# Design review: a minibinder against a CHAD domain-containing protein

The binder covers a mostly helical surface of the CHAD domain-containing protein from Mucilaginibacter sp. NFR10. Leucines and alanines give this surface a hydrophobic middle, a loop offers isoleucines, a proline and exposed backbone, and lysines and arginines add positive charge. The starting design is a 64-residue minibinder with three helices. All structures and binding outcomes here are predictions from modeled complexes, and none is measured.

Target sequence: MKRHLRSFVKNDEQEDLHRFRTGVKKLRALLILGDSAAEDVTLEKRFKPVRKIFKQAGEIRNAYINQELGKAVGENTDFIREQQQIMKITTRRFNADKDQHSAWLRKTRRSLLKRIRPISKHHLSLYYRQQLEIIATTIKPSPF

Starting binder sequence: HPPSPSEGKKFSPEERKEARKFVIEILQKNGLDFSPEEIEELVELLMSMISLSGIREYIEKFFN

Co-folded model of the target and the binder:
Amino acid sequence: MKRHLRSFVKNDEQEDLHRFRTGVKKLRALLILGDSAAEDVTLEKRFKPVRKIFKQAGEIRNAYINQELGKAVGENTDFIREQQQIMKITTRRFNADKDQHSAWLRKTRRSLLKRIRPISKHHLSLYYRQQLEIIATTIKPSPF
Amino acid sequence: HPPSPSEGKKFSPEERKEARKFVIEILQKNGLDFSPEEIEELVELLMSMISLSGIREYIEKFFN
């Protein structure tokens, strides 16, 4: 992920932001799965700094996507120009924070490695069965 | 690339189906939208994270 952010700062390639954001979504999903299996929220809380980077990258991506959609449907130049200006401003702000982003990535890596534990196959099965039992005992059988 | 074979324990086809249901349920609860191919990748990663080395390796690669 650092590699894609460094490449974006150097080359201004939207594909680098896309790959960064896709990787963040995947890791966040895995952390949520791990916390759910352990009935905890510790890992997702520790991931917050990376989610801030994700949101900032999303501002750039939204402007880029809107710009491309506007071109494809033949929108007037005022809309496209506005999206280009938004993308420029958000990119400048994002790149100005690159050292902070690197610090957040290092801190998050250390925090996750300290707290990550193996996910028990038995615990996953137990979690699922407990949720089904809670639903069954909470919802009375319907005559329908 | 897919992770190495299970570190001593493999999921049965039935256990894999249960893990997939768990993944889909939790993703839906959190408003996360993934393609079927991405869901299967998450299932494979979840099963590889049974080992501590598998989890640590994935995190190291992500932050690198």

The binder's first helix lies against target Leu33, Ser36 and Tyr127 and pairs a charge with target Lys121. Its second helix covers target Ala29 and Leu30 and hydrogen bonds to the backbone of target Ile119. Its third helix meets target Leu27, Arg109, Leu112 and Leu113. Each step makes replacements in the template, meaning the best design so far, and is judged against it.

## Step 1: Glu15 to Gln

With Glu15 to Gln in the binder's first helix, predicted affinity decreases relative to the template. Glu15 rests against target Lys121 and forms a salt bridge with it, whereas the variant cannot be placed reliably on the target. Glutamine keeps the size but drops the charge, which suggests that the charge matters. Glu15 stays.

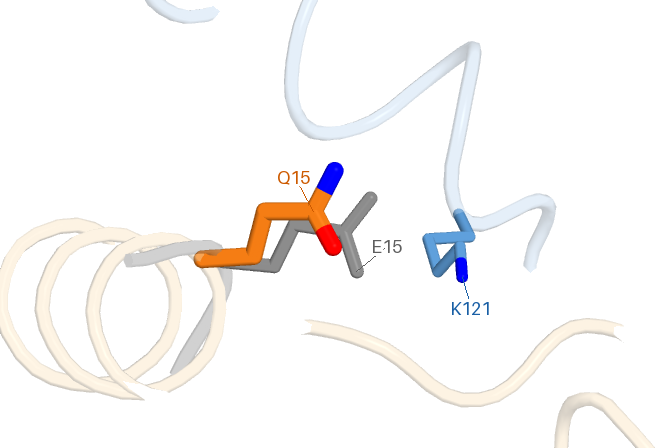
Glu15 to Gln beside target Lys121, overlaid on the template's pose, with the old side chain gray, the new one orange and the target residue blue. In every panel, a dashed line is a polar contact in that particular model; the text goes by what most predictions agree on, which may be fewer bonds.

## Step 2: Ile59 to Leu

Under Ile59 to Leu, in the third helix, predicted binding is better. Isoleucine touches target Leu113 and Ile116; leucine keeps Leu113 and trades Ile116 for target Leu27 and Leu112. Moving the branch outward from the backbone may fit this leucine cluster better. Elsewhere, binder Met49 picks up target Ile116, while binder Leu52 and Phe63 leave target Pro118 and Val50, respectively. Leu59 enters the template.

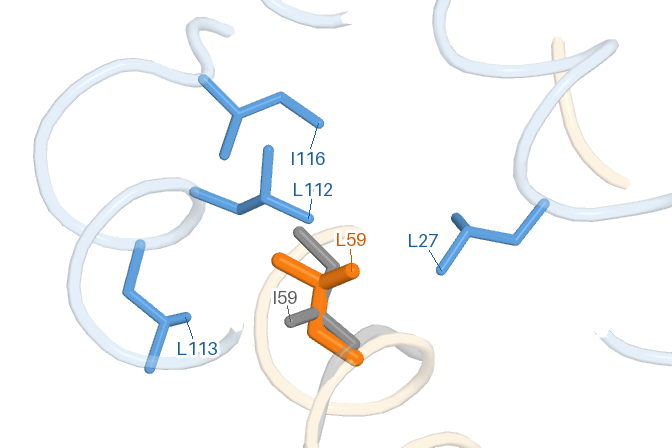
Ile59 to Leu among target Leu27, Leu112, Leu113 and Ile116.

## Step 3: Ile50 to Val

Modeling suggests that with Ile50 to Val, in the second helix, the binder gains affinity. Isoleucine leans on target Lys121, while the shorter valine only grazes target Pro118, Ile119 and Lys121. These lighter contacts do not explain the gain. Val50 is carried forward.

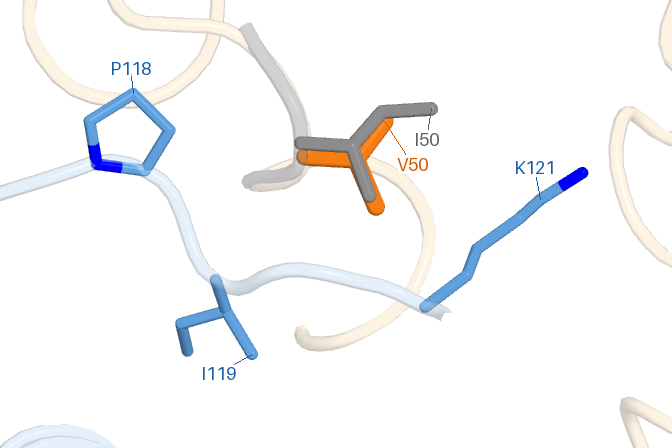
Ile50 to Val near target Pro118, Ile119 and Lys121.

## Step 4: Glu15 to Tyr and Val23 to Met

The first-helix pair Glu15 to Tyr and Val23 to Met looks, in the model, like a large setback. In the template, Glu15 pairs with target Lys121 and Val23 sits against target Leu33; the variant has no dependable binding arrangement. Lost charge and crowding are both plausible causes, but this step cannot separate them. Neither replacement is kept.

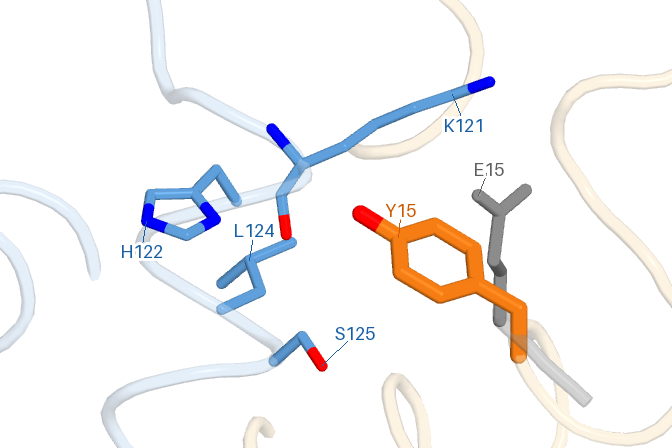
Glu15 to Tyr, overlaid on the template's pose, with target Lys121, His122, Leu124 and Ser125.

## Step 5: Glu15 to Lys

With Glu15 to Lys on the binder, predicted affinity falls far below the template's. A positive side chain replaces the salt-bridge partner of target Lys121, and no convincing complex emerges. Repulsion is a reasonable inference, consistent with the milder loss for neutral glutamine. The template is unchanged.

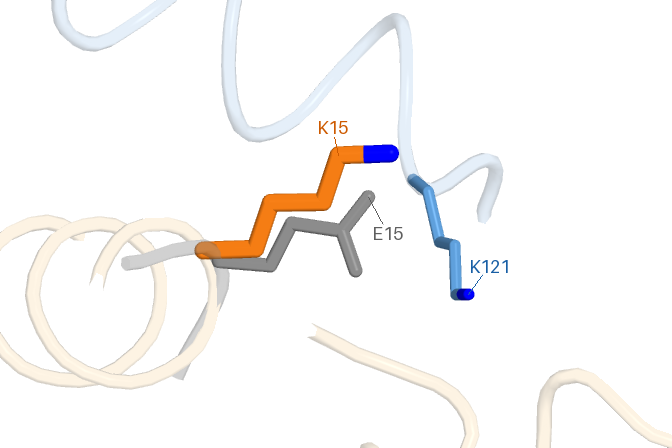
Glu15 to Lys, overlaid on the template's pose, beside target Lys121.

## Step 6: Glu25 to Lys

Under Glu25 to Lys, in the first helix, predicted binding is essentially unaffected. Glutamate touches target Gln131, while lysine finds no lasting partner, and binder Glu18 also leaves target Tyr128. These contacts seem to contribute little in this template, which retains Glu25.

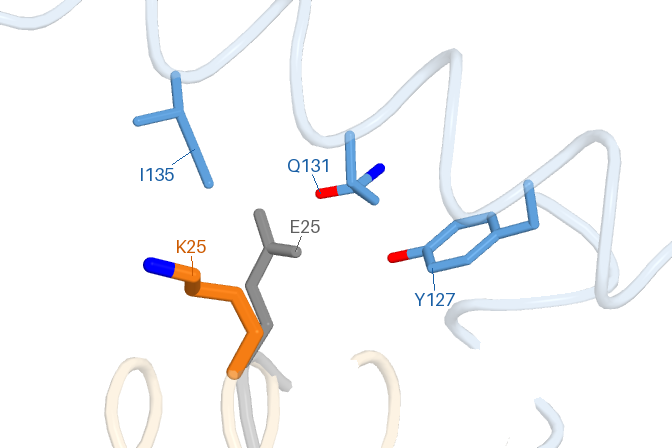
Glu25 to Lys near target Tyr127, Gln131 and Ile135.

## Step 7: Phe34 to Ile

Modeling suggests that Phe34 to Ile, in the loop between the first two helices, costs the binder much of its affinity. The ring lies over target Lys25 and Ala29, and with isoleucine the binder's placement becomes uncertain. A shorter, branched side chain probably cannot cover the alanine and the lysine's hydrocarbon stem as a flat ring does. Phe34 stays.

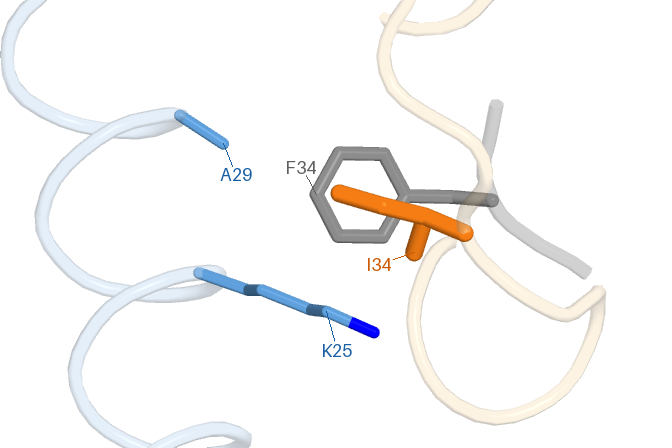
Phe34 to Ile beside target Lys25 and Ala29.

## Step 8: Val23 to Leu and Leu42 to Tyr

Frankly, combining Val23 to Leu with Leu42 to Tyr looks like a major loss in predicted binding. In the template, Val23 meets target Leu33, and Leu42 in the second helix sits against target Lys26, Ala29 and Leu30. The variant yields no trustworthy pose. Both replacements add bulk where space may be tight, and either could be responsible. Both are dropped.

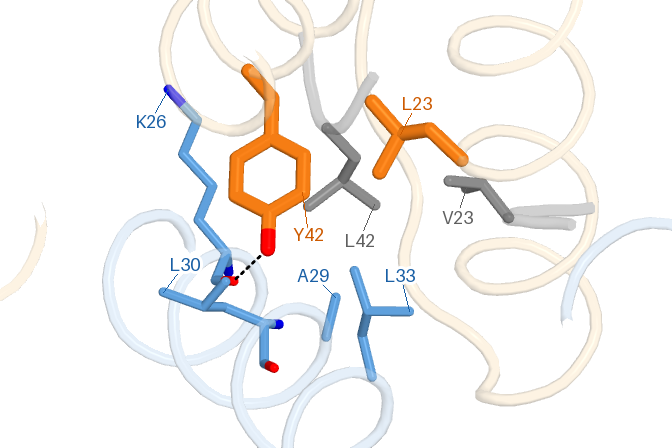
Leu42 to Tyr and Val23 to Leu with target Lys26, Ala29, Leu30 and Leu33.

## Step 9: Arg56 to Glu and Glu60 to Asp

With Arg56 to Glu and Glu60 to Asp in the third helix, computed affinity increases over the template's. Asp60 preserves the salt bridge to target Arg109. Glu56 only brushes target Leu113, where arginine rests more fully, and binder Leu59 loses target Leu27. A more negative helix may suit this basic region, although neither replacement is tested alone. Both join the template.

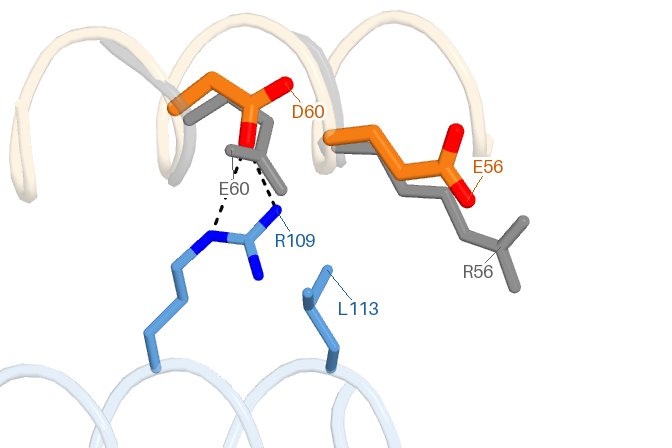
Glu60 to Asp and Arg56 to Glu beside target Arg109 and Leu113.

## Step 10: Glu25 to Lys and Ser53 to Lys

Under Glu25 to Lys and Ser53 to Lys, modeled binding is worse. Position 25 gives up faint contacts with target Tyr127 and Gln131, and position 53, in the third helix, has no persistent partner before or after. Binder Ile26 leaves target Tyr127 as binder Phe11 gains target Leu124. Extra positive charge may be unfavorable against a basic surface, but the contacts give no clear cause. The template stands.

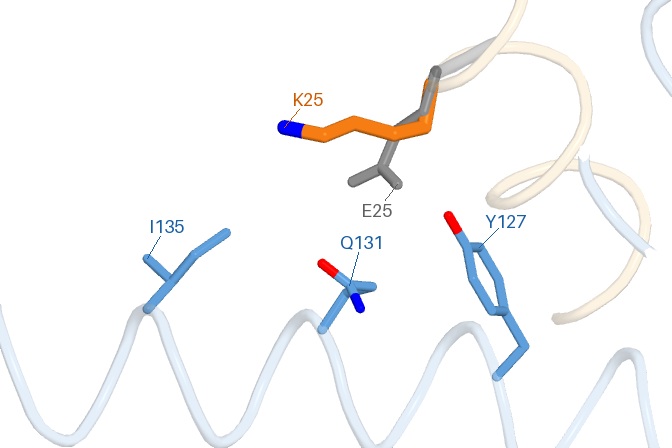
Glu25 to Lys with target Tyr127, Gln131 and Ile135.

## Step 11: Val23 to Phe and Ile55 to Tyr

Modeling suggests that with Val23 to Phe and Ile55 to Tyr, the binder loses a great deal of affinity. Phe23 still meets target Leu33. In the third helix, Ile55 spans target Ile116, Arg117 and Pro118, but tyrosine holds only Ile116. Contacts also shift elsewhere: binder Phe22 loses target Ser36, for example, and binder Leu42 gains target Leu30. One or both rings may disturb the fit, and neither is kept.

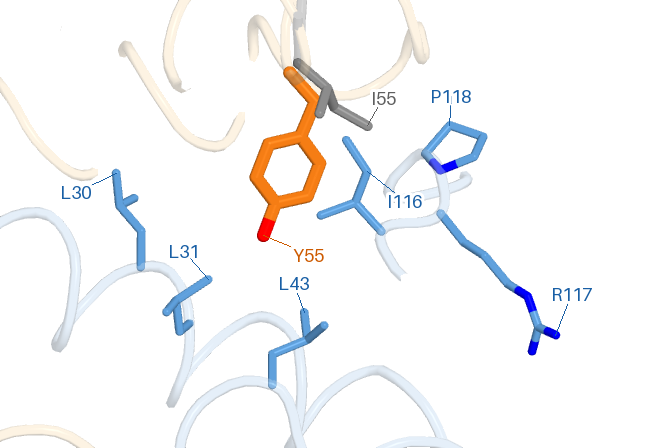
Ile55 to Tyr with target residues including Leu30, Ile116, Arg117 and Pro118.

## Step 12: Asn30 to Ser

Asn30 to Ser, in the first helix, looks like a long stride backward in the prediction. Both side chains merely skim target Ile32, and binder Glu18 even gains a hydrogen bond to target Ser125. The contacts leave this loss unexplained. Asn30 stays.

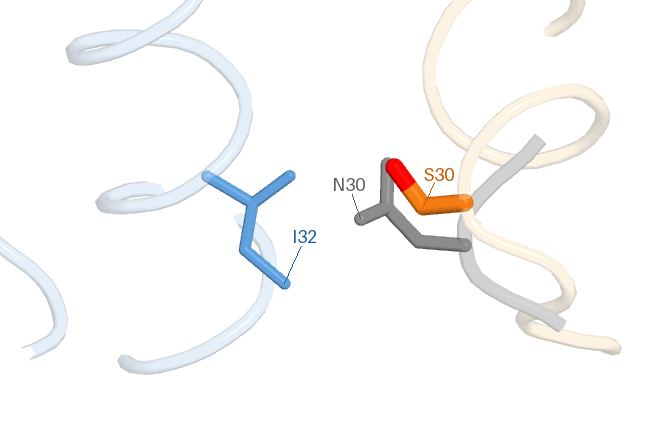
Asn30 to Ser beside target Ile32.

## Step 13: Phe63 to Leu

With Phe63 to Leu at the end of the third helix, predicted affinity drops below the template's. Phenylalanine reaches target Leu27, Leu105, Thr108, Arg109 and Leu112. Leucine adds target Met1 but loses Leu105 and Leu112, and binder Phe62 loses target Val24 and Leu27. The smaller side chain probably underfills this hydrophobic pocket. Phe63 is retained.

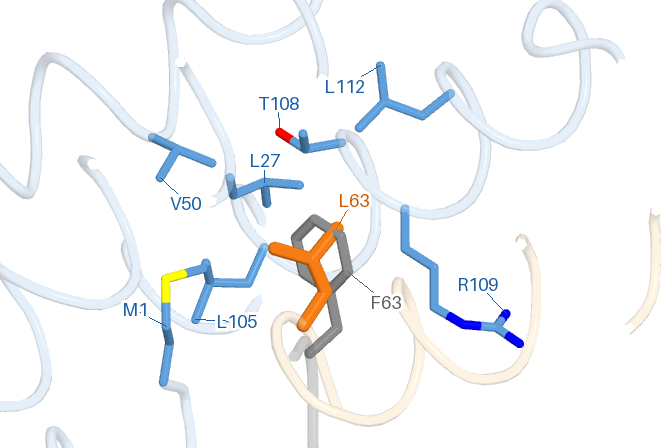
Phe63 to Leu among target Met1, Leu27, Val50, Leu105, Thr108, Arg109 and Leu112.

## Step 14: Ala19 to Thr

Under Ala19 to Thr, in the first helix, expected binding is about the same. Either residue makes only glancing contact with target Leu124, which may explain the tolerance. Changes elsewhere, including binder Leu46 gaining target Leu30 and binder Met49 losing target Ile116, bring no net benefit. The template keeps Ala19.

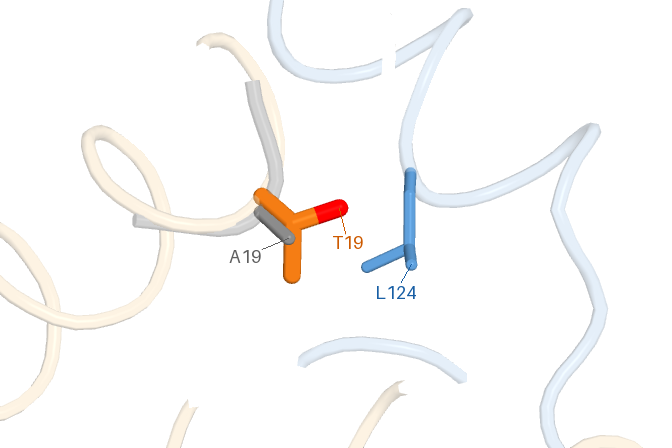
Ala19 to Thr beside target Leu124.

## Step 15: Glu18 to Ala and Tyr58 to Met

Modeling suggests that with Glu18 to Ala and Tyr58 to Met, the binder gains affinity. In the first helix, Ala18 keeps target Tyr128 and releases Ser125; in the third, Met58 keeps target Leu30 and releases Leu27. Binder Glu25 now hydrogen bonds to target Tyr127 and binder Phe34 reaches target Lys26, though some packing on target Lys121, Leu124 and Tyr127 is lost. Smaller side chains may let the binder settle differently, but the credit cannot be divided. Both enter the template.

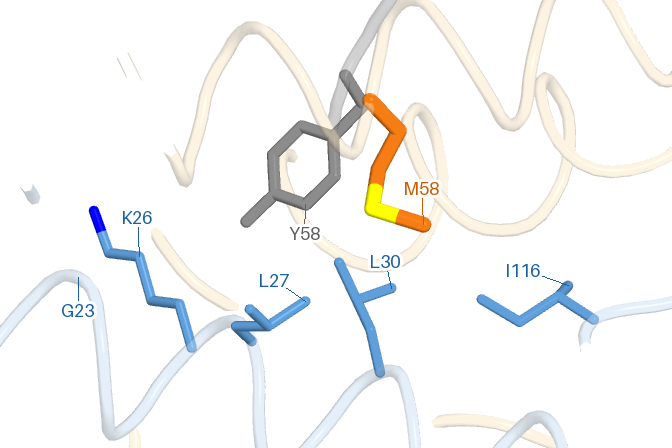
Tyr58 to Met with target Gly23, Lys26, Leu27, Leu30 and Ile116.

## Step 16: Val23 to Tyr

Val23 to Tyr looks like a severe setback for predicted binding. Valine fits against target Leu33, while the tyrosine variant finds no credible placement. A large ring with a polar tip probably lacks room here. That reading agrees with the paired replacements containing Met, Leu or Phe at this position, though only tyrosine is tested alone. Val23 stays.

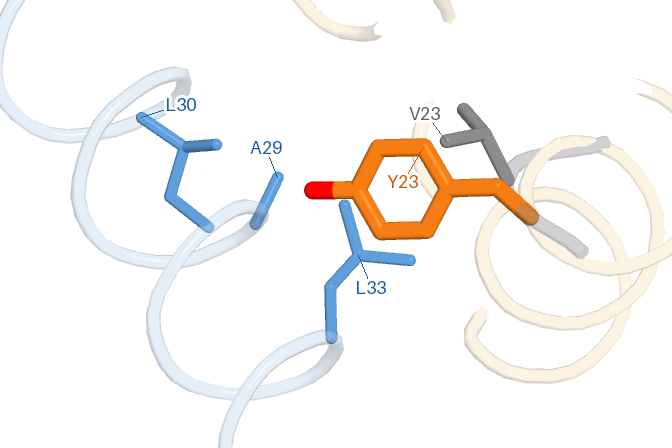
Val23 to Tyr, overlaid on the template's pose, with target Ala29, Leu30 and Leu33.

## Step 17: Lys10 to Phe and Ile55 to Val

With Lys10 to Phe and Ile55 to Val on the binder, predicted affinity roughly matches the template's. Loop position 10 keeps its backbone hydrogen bond to target Lys121, an interaction that need not depend on the side chain. Val55 holds target Ile116 but loses Pro118, at no evident net cost. Neither replacement is adopted.

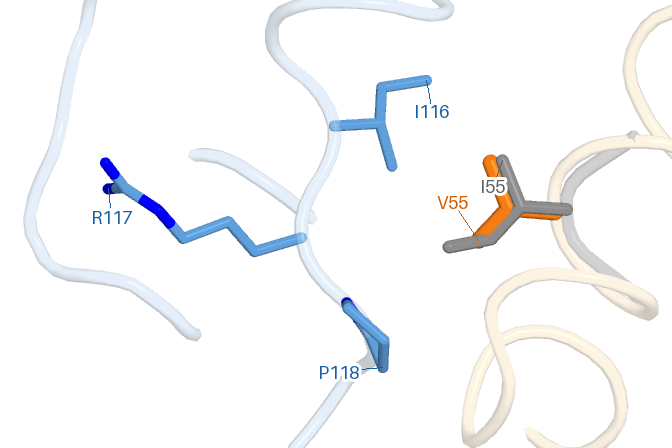
Ile55 to Val beside target Ile116, Arg117 and Pro118.

## The resulting design

The best design is the template from step 15, which is predicted to bind far better than the start. It carries Glu18 to Ala, Ile50 to Val, Arg56 to Glu, Tyr58 to Met, Ile59 to Leu and Glu60 to Asp.

Final binder sequence: HPPSPSEGKKFSPEERKAARKFVIEILQKNGLDFSPEEIEELVELLMSMVSLSGIEEMLDKFFN

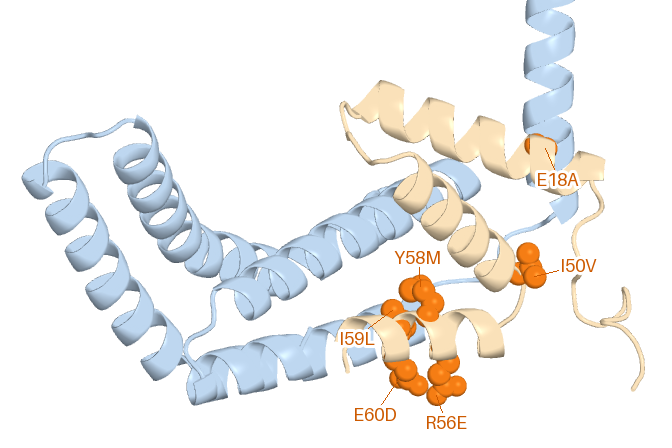
The whole final complex, with the target pale blue, the binder pale orange and the side chains that differ from the start as orange spheres.

## What this target wants from a binder

The predictions favor acidic side chains opposite the target's basic ones. Binder Glu15 against target Lys121 is the clearest case. In the final model, binder Glu56 and Asp60 also pair with target Arg109, and binder Glu41 with target Lys26.

For hydrophobic packing, they favor phenylalanine at binder positions 34 and 63, leucine at 59, and compact valine at 23 and 50. Binder Ala18 and Met58 are supported only as a pair. Binder Phe22 and Phe62 make broad contacts, and binder Met49 bonds to the target loop's backbone, but no replacement tests these positions.

The modeled results argue against removing the binder's negative charge at 15, enlarging 23, or exchanging the rings at 34 and 63 for branched aliphatic side chains. Serine at 30 is also strongly disfavored, for no visible reason. Tyrosine at 42 or 55 and lysines at both 25 and 53 deserve caution, although that evidence comes only from paired replacements.